# A nanobody against a UPF0033 domain

The target is a UPF0033 domain-containing protein from Gammaproteobacteria.

Target sequence: MSHQTLDMSGHNCPMPILKTKQALTAMNAKDTIEVICTDKGSTKDFIAFCNQTGNALISHSDQDNHFIFHIEKS

Starting nanobody: QVQLVESGGGLVQAGASLRLSCAASGSTSVKDTLFMGWYRQAPGKQRELVAAIIVFIDSINYADSVKGRFTISRDRAKNMVYLQMNSLKPEDTAVYYCNFIFERYNPFPDSWGQGTQVTVSS

Structure prediction before any mutation:
Amino acid sequence: MSHQTLDMSGHNCPMPILKTKQALTAMNAKDTIEVICTDKGSTKDFIAFCNQTGNALISHSDQDNHFIFHIEKS
Amino acid sequence: QVQLVESGGGLVQAGASLRLSCAASGSTSVKDTLFMGWYRQAPGKQRELVAAIIVFIDSINYADSVKGRFTISRDRAKNMVYLQMNSLKPEDTAVYYCNFIFERYNPFPDSWGQGTQVTVSS
């Protein structure tokens, strides 16, 4: 079980989602990734992403235009 | 290689509607499409995203300036994307471009079509 951080600050749609998809391909089940975004649409996109791909959105936060998503690979 | 062909632009009065179309052709299949987007570039400005479909998560996003007026849609059987533009304003004047991202081929940032000019007069 591993954990990594993907900083997508300053990146716009669709790059945070696409890079997260790419990172998850290289991960094993139960590995976790934390994704940092600054795009306002990120929360909607990551909720939809986790629902469609079956990965668990463990938590997310929104502080000072930073959006942080904690995702576990299924 | 992917070729991008935009169409449907024109000169219209404020308040009018236009429908833009875009075809992506070449060696890619519809099954591999991850993303479709409409962009625009006014003179002296950077190209900006107007509307987007993130296909594999079924998410649609719009720039704040066009929400409620523009609708993005696609042809599920082909690599075709559309932009219905209602209640057009002079501020919408720009060259409009489409682009796509595919599973095994990403034309960004270097591969763009010629675009289609939209000019909205007051």

The target site combines loop residues C13 and P14 with a helical surface, where hydrophobic I17, L18, A48 and F49 accompany polar K21, Q22, K44, D45 and Q52. The binder reaches it with all three binding loops, CDR1 to CDR3. Numbering is sequential along each chain.

Every structure and outcome here is computed, and nothing is measured. Each candidate is built from and compared with the baseline, the best design so far.

## CDR2 and its neighbouring loops

The first candidate changes L to R at position 34, F to L at position 56 and I to L at position 57. According to the structural model, this greatly decreases binding. In the baseline, binder L34 in CDR1 rests on target L18, while F56 and I57 in CDR2 cover target I17 and F49. No reliable pose remains. Added charge and altered hydrophobic shape are both plausible causes.

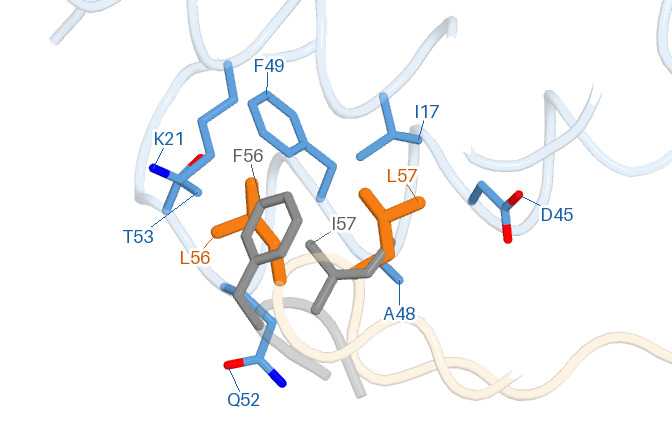
Leucines at binder positions 56 and 57 are overlaid on the baseline pose near target I17 and F49, with old side chains gray, new ones orange and target residues blue. Dashes in these pictures mark polar contacts in a single prediction; only those that persist from model to model count as bonds in the text.

The variant with S to A at position 59 behaves as a weaker binder in the prediction. Binder S59 in CDR2 hydrogen-bonds to target D45, whereas alanine has no hydroxyl and finds no lasting contact. That missing bond probably contributes, though binder L34 also loses target L18.

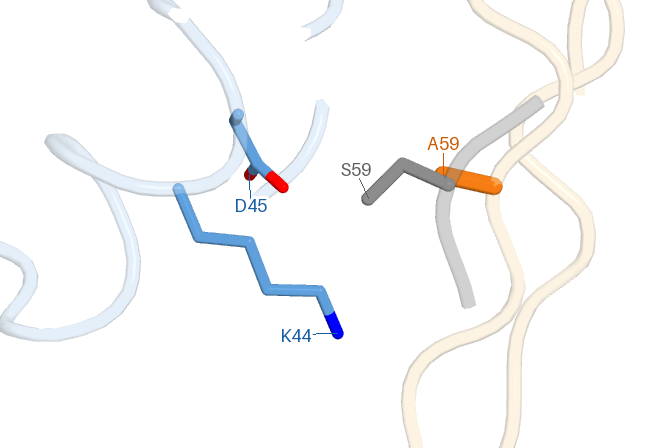
S to A at position 59 is shown beside target K44 and D45.

Changing N to G at position 106 probably makes a better binder, by the prediction. Neither residue holds a contact with the target from this CDR3 position, but binder I101 gains packing against target P14. Glycine's flexibility may help the loop settle. The change joins the baseline.

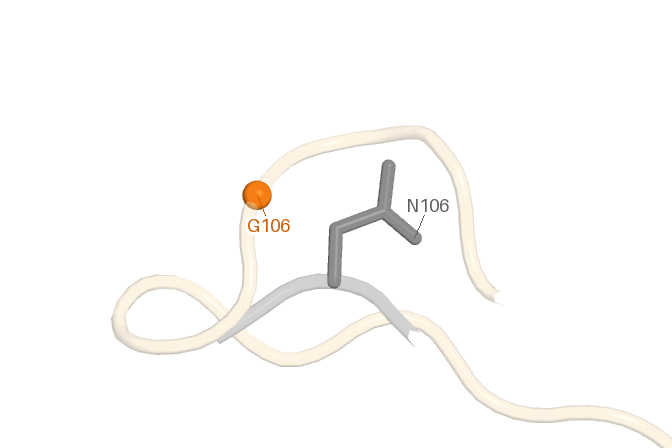
N to G at position 106 is shown with no target residue close enough to draw.

The model suggests that I to Q at position 57 leaves affinity far lower. Binder I57 lies against target I17, D45, A48, F49 and Q52, and with glutamine the pose becomes uncertain. A polar amide likely suits this largely hydrophobic patch poorly.

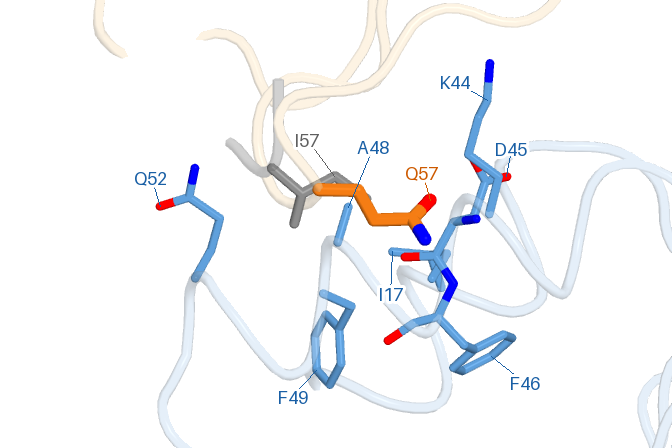
I to Q at position 57 is overlaid on the baseline pose near target I17, A48 and F49.

According to the structural model, S to Y at position 59 sharply decreases binding. Tyrosine trades the hydrogen bond to target D45 for packing on A48. Binder I54 and I57 lose some packing, and binder K67 approaches the similarly charged target K44. The ring may be pushing CDR2 out of place.

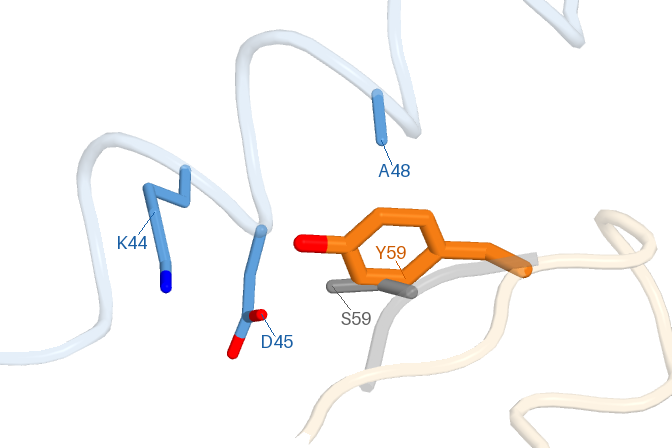
S to Y at position 59 is shown with target K44, D45 and A48.

With A to L at position 52, the candidate behaves as a severely compromised binder in the model. Binder A52 in CDR2 only grazes target C13. Leucine instead meets target P14, and the nanobody docks differently, suggesting that the larger side chain lacks room among its present neighbours.

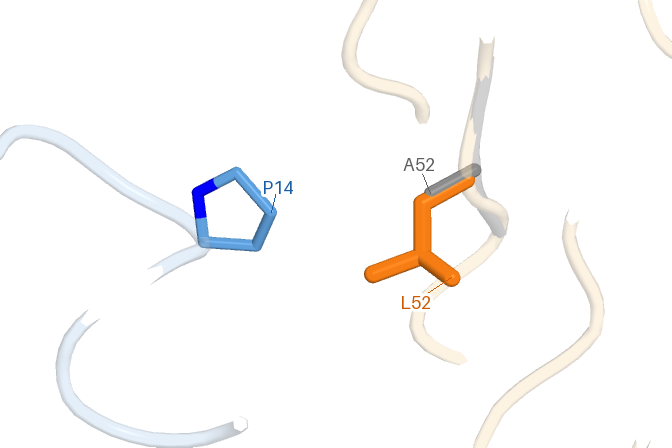
A to L at position 52 is shown near target P14, with the old binder overlaid on the new pose.

Changing I to W at position 54 is predicted to give a much worse binder. Binder I54 in CDR2 fits against target C13, P14 and I17. Tryptophan yields no dependable pose, perhaps because it is too bulky for this junction of loop and helix.

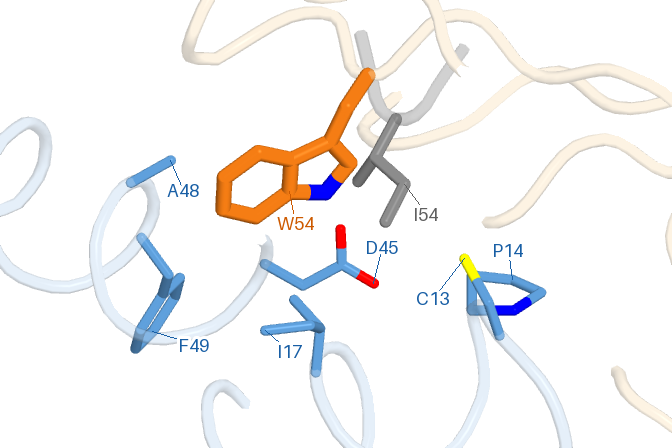
I to W at position 54 is shown with target C13, P14 and I17.

Another candidate combines I to T at position 57, D to N at position 58 and S to E at position 59. The model suggests far lower affinity and cannot place the binder reliably. Binder D58 only brushes target Q52, so suspicion falls on its neighbours: threonine offers less hydrophobic surface, and glutamate could repel target D45. Neither effect is isolated.

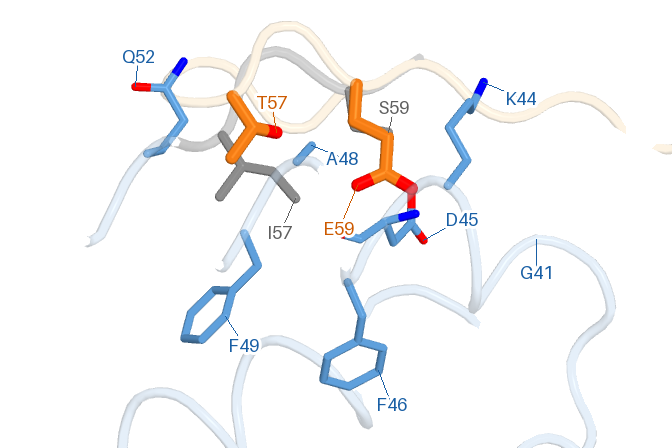
I to T at position 57 and S to E at position 59 are overlaid on the baseline pose near target D45 and F49.

Next come I to D at position 54, F to L at position 56 and F to Y at position 108. According to the structural model, binding falls steeply, with no trustworthy pose. Aspartate would bury a charge near target P14 and I17, leucine removes a ring from target F49, and tyrosine adds a hydroxyl where CDR3 meets target M15. Any could contribute.

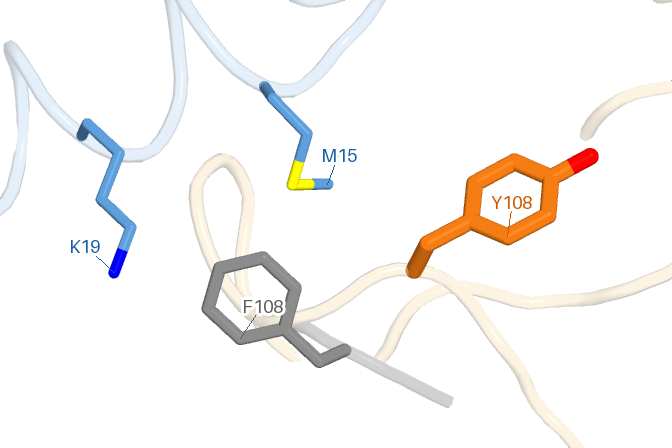
F to Y at position 108 is overlaid on the baseline pose near target M15 and K19.

The variant with F to W at position 56 behaves as a much poorer binder in the prediction. Both rings contact target I17, L18, K21 and F49. However, binder L34 loses target L18, and binder E103 loses its salt bridge to target K21. The larger ring seems to keep its own contacts at its neighbours' expense.

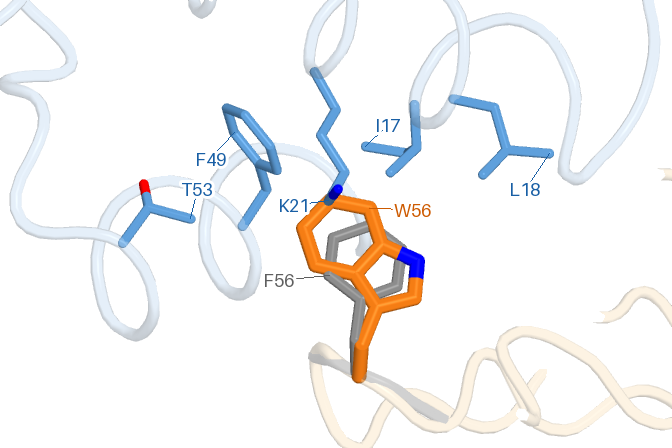
F to W at position 56 is shown with target I17, L18, K21 and F49.

## The target loop at C13 and P14

Changing F to D at position 35 is expected to make a far worse binder. Binder F35 in CDR1 lies against target P14, and aspartate leaves the pose unresolved. A carboxylate is presumably a poor partner for proline's nonpolar ring.

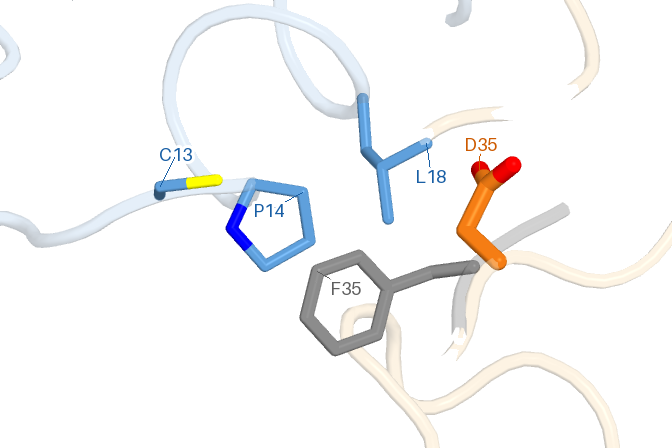
F to D at position 35 is overlaid on the baseline pose near target C13, P14 and L18.

The model suggests that F to V at position 35, together with A to L at position 52, leaves affinity higher. Binder V35 contacts target P14 and L18, and binder L52 now sits on target C13, which gains binder N61 and loses binder L49. In CDR3, G106 forms a backbone hydrogen bond to target Q22, and F108 packs against that same residue.

Since L52 alone is strongly disfavored, the smaller valine plausibly makes room for it, although valine alone is untested. Both changes enter the baseline.

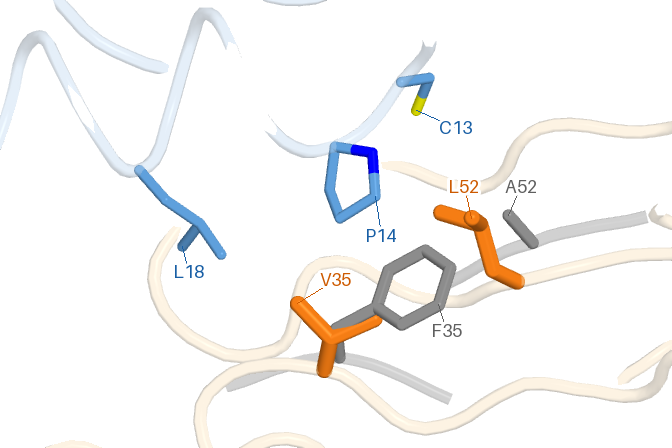
F to V at position 35 and A to L at position 52 are shown with target C13, P14 and L18.

## The target helices and their polar edges

According to the structural model, S to T at position 59 with G to L at position 106 decreases binding. Binder S59 now bonds to target K44 and D45, and threonine keeps only D45. L106 loses the backbone bond to target Q22, while binder F108 leaves target L18 and Q22. Disturbed CDR3 packing is a plausible cause, though not an isolated one.

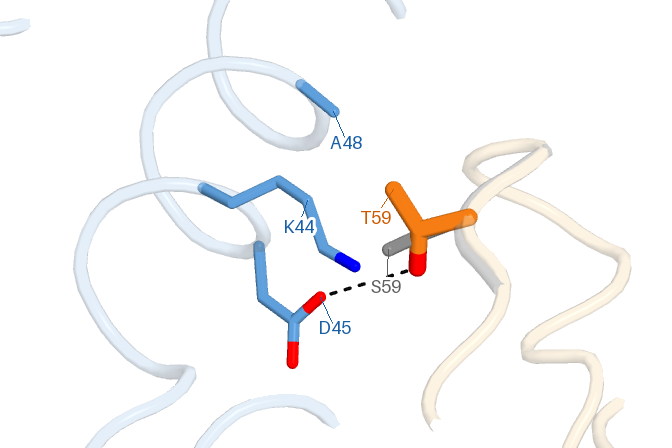
S to T at position 59 is shown with target K44, D45 and A48.

The variant with L to F at position 34 and I to V at position 60 behaves as a far weaker binder in the model. V60 in CDR2 preserves the backbone bond to target K44. F34 reaches beyond target L18 to P14 and I17, but binder V35, F56 and I101 all lose L18, which suggests crowding.

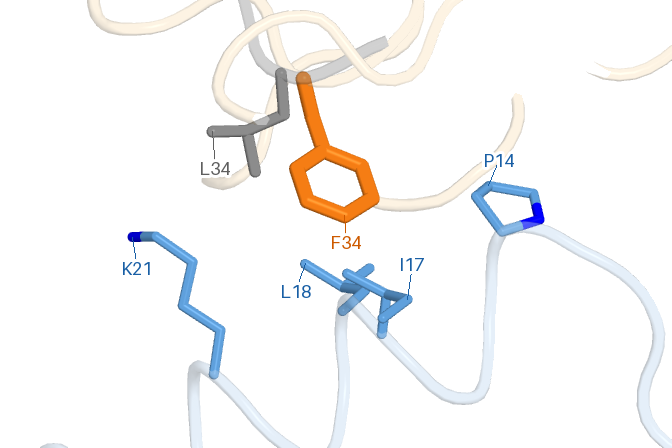
L to F at position 34 is shown with target P14, I17, L18 and K21.

Changing V to P at position 30 is probably neutral for predicted binding. Neither residue engages the target steadily from this part of CDR1. The baseline keeps valine.

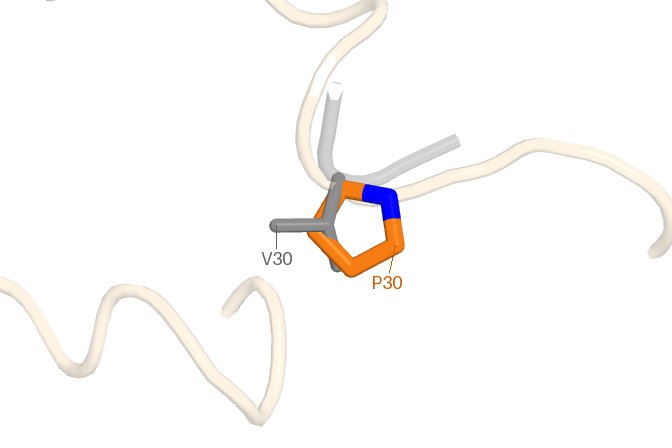
V to P at position 30 is shown with no target residue close enough to draw.

Consider S to Y at position 59, E to N at position 103 and F to Y at position 108. The model suggests much lower affinity. Binder Y59 still bonds to target D45, but N103 cannot form the salt bridge to target K21, and Y108 leaves target L18 and Q22. As with Y59 alone, binder I57 loses packing and binder K67 nears target K44. Keeping the D45 bond appears insufficient.

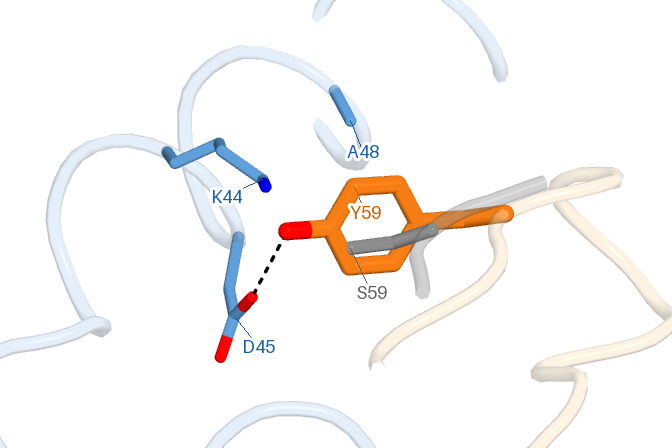
S to Y at position 59 is shown beside target K44, D45 and A48.

According to the structural model, I to R at position 57 with S to Q at position 59 greatly decreases binding. No credible pose emerges. Arginine would bring charge to target I17 and F49, and glutamine may be too long to reproduce serine's bonds to target K44 and D45.

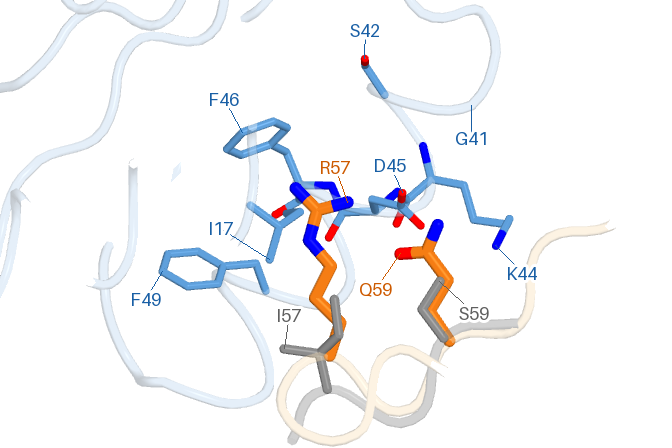
I to R at position 57 and S to Q at position 59 are overlaid on the baseline pose near target I17, K44, D45 and F49.

The variant with M to V at position 36, S to T at position 59 and P to E at position 107 behaves as an improved binder in the prediction. Binder T59 gives up serine's bond to target K44 but both bonds to and packs against D45. Position 36 in CDR1 has no lasting target contact before or after, and E107 in CDR3 gains only a glancing one with target Q22. These contacts do not reveal which change helps. All three are kept.

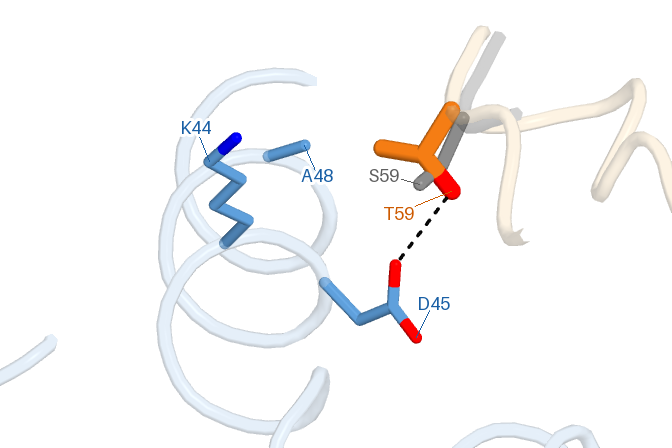
S to T at position 59 is shown near target K44, D45 and A48.

## The whole interface

The best design carries V35, V36, L52, T59, G106 and E107. It is predicted to bind far better than the starting nanobody, with a confidently modelled interface.

Final sequence: QVQLVESGGGLVQAGASLRLSCAASGSTSVKDTLVVGWYRQAPGKQRELVALIIVFIDTINYADSVKGRFTISRDRAKNMVYLQMNSLKPEDTAVYYCNFIFERYGEFPDSWGQGTQVTVSS

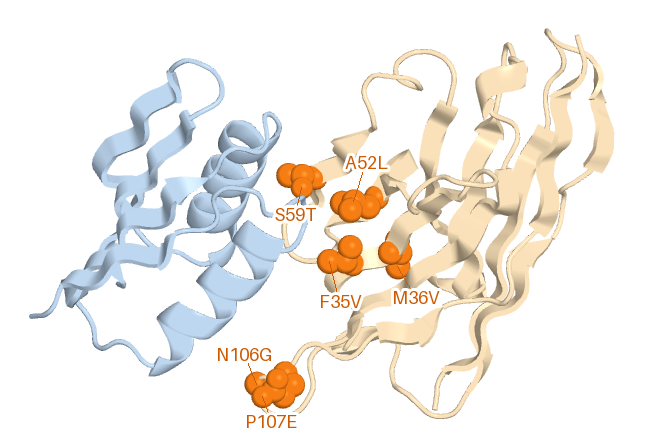
The final complex shows the target in pale blue, the binder in pale orange and the changed side chains as orange spheres.

The predictions favor a closely fitted hydrophobic center, with binder I54, F56 and I57 around target I17, and binder L34 and I101 on target L18. At target C13 and P14, they favor binder L52 when paired with a compact V35.

At the edges, they favor a small hydroxyl side chain at binder position 59 for target D45, and an acidic residue at 103 for target K21. Binder G106 and F108 suit target Q22.

The predictions argue against polar or charged residues in the hydrophobic patch, most directly at binder positions 35 and 57. They also disfavor tryptophan at 54 or 56, tyrosine at 59 and probably phenylalanine at 34, where extra bulk appears to disturb the surrounding fit.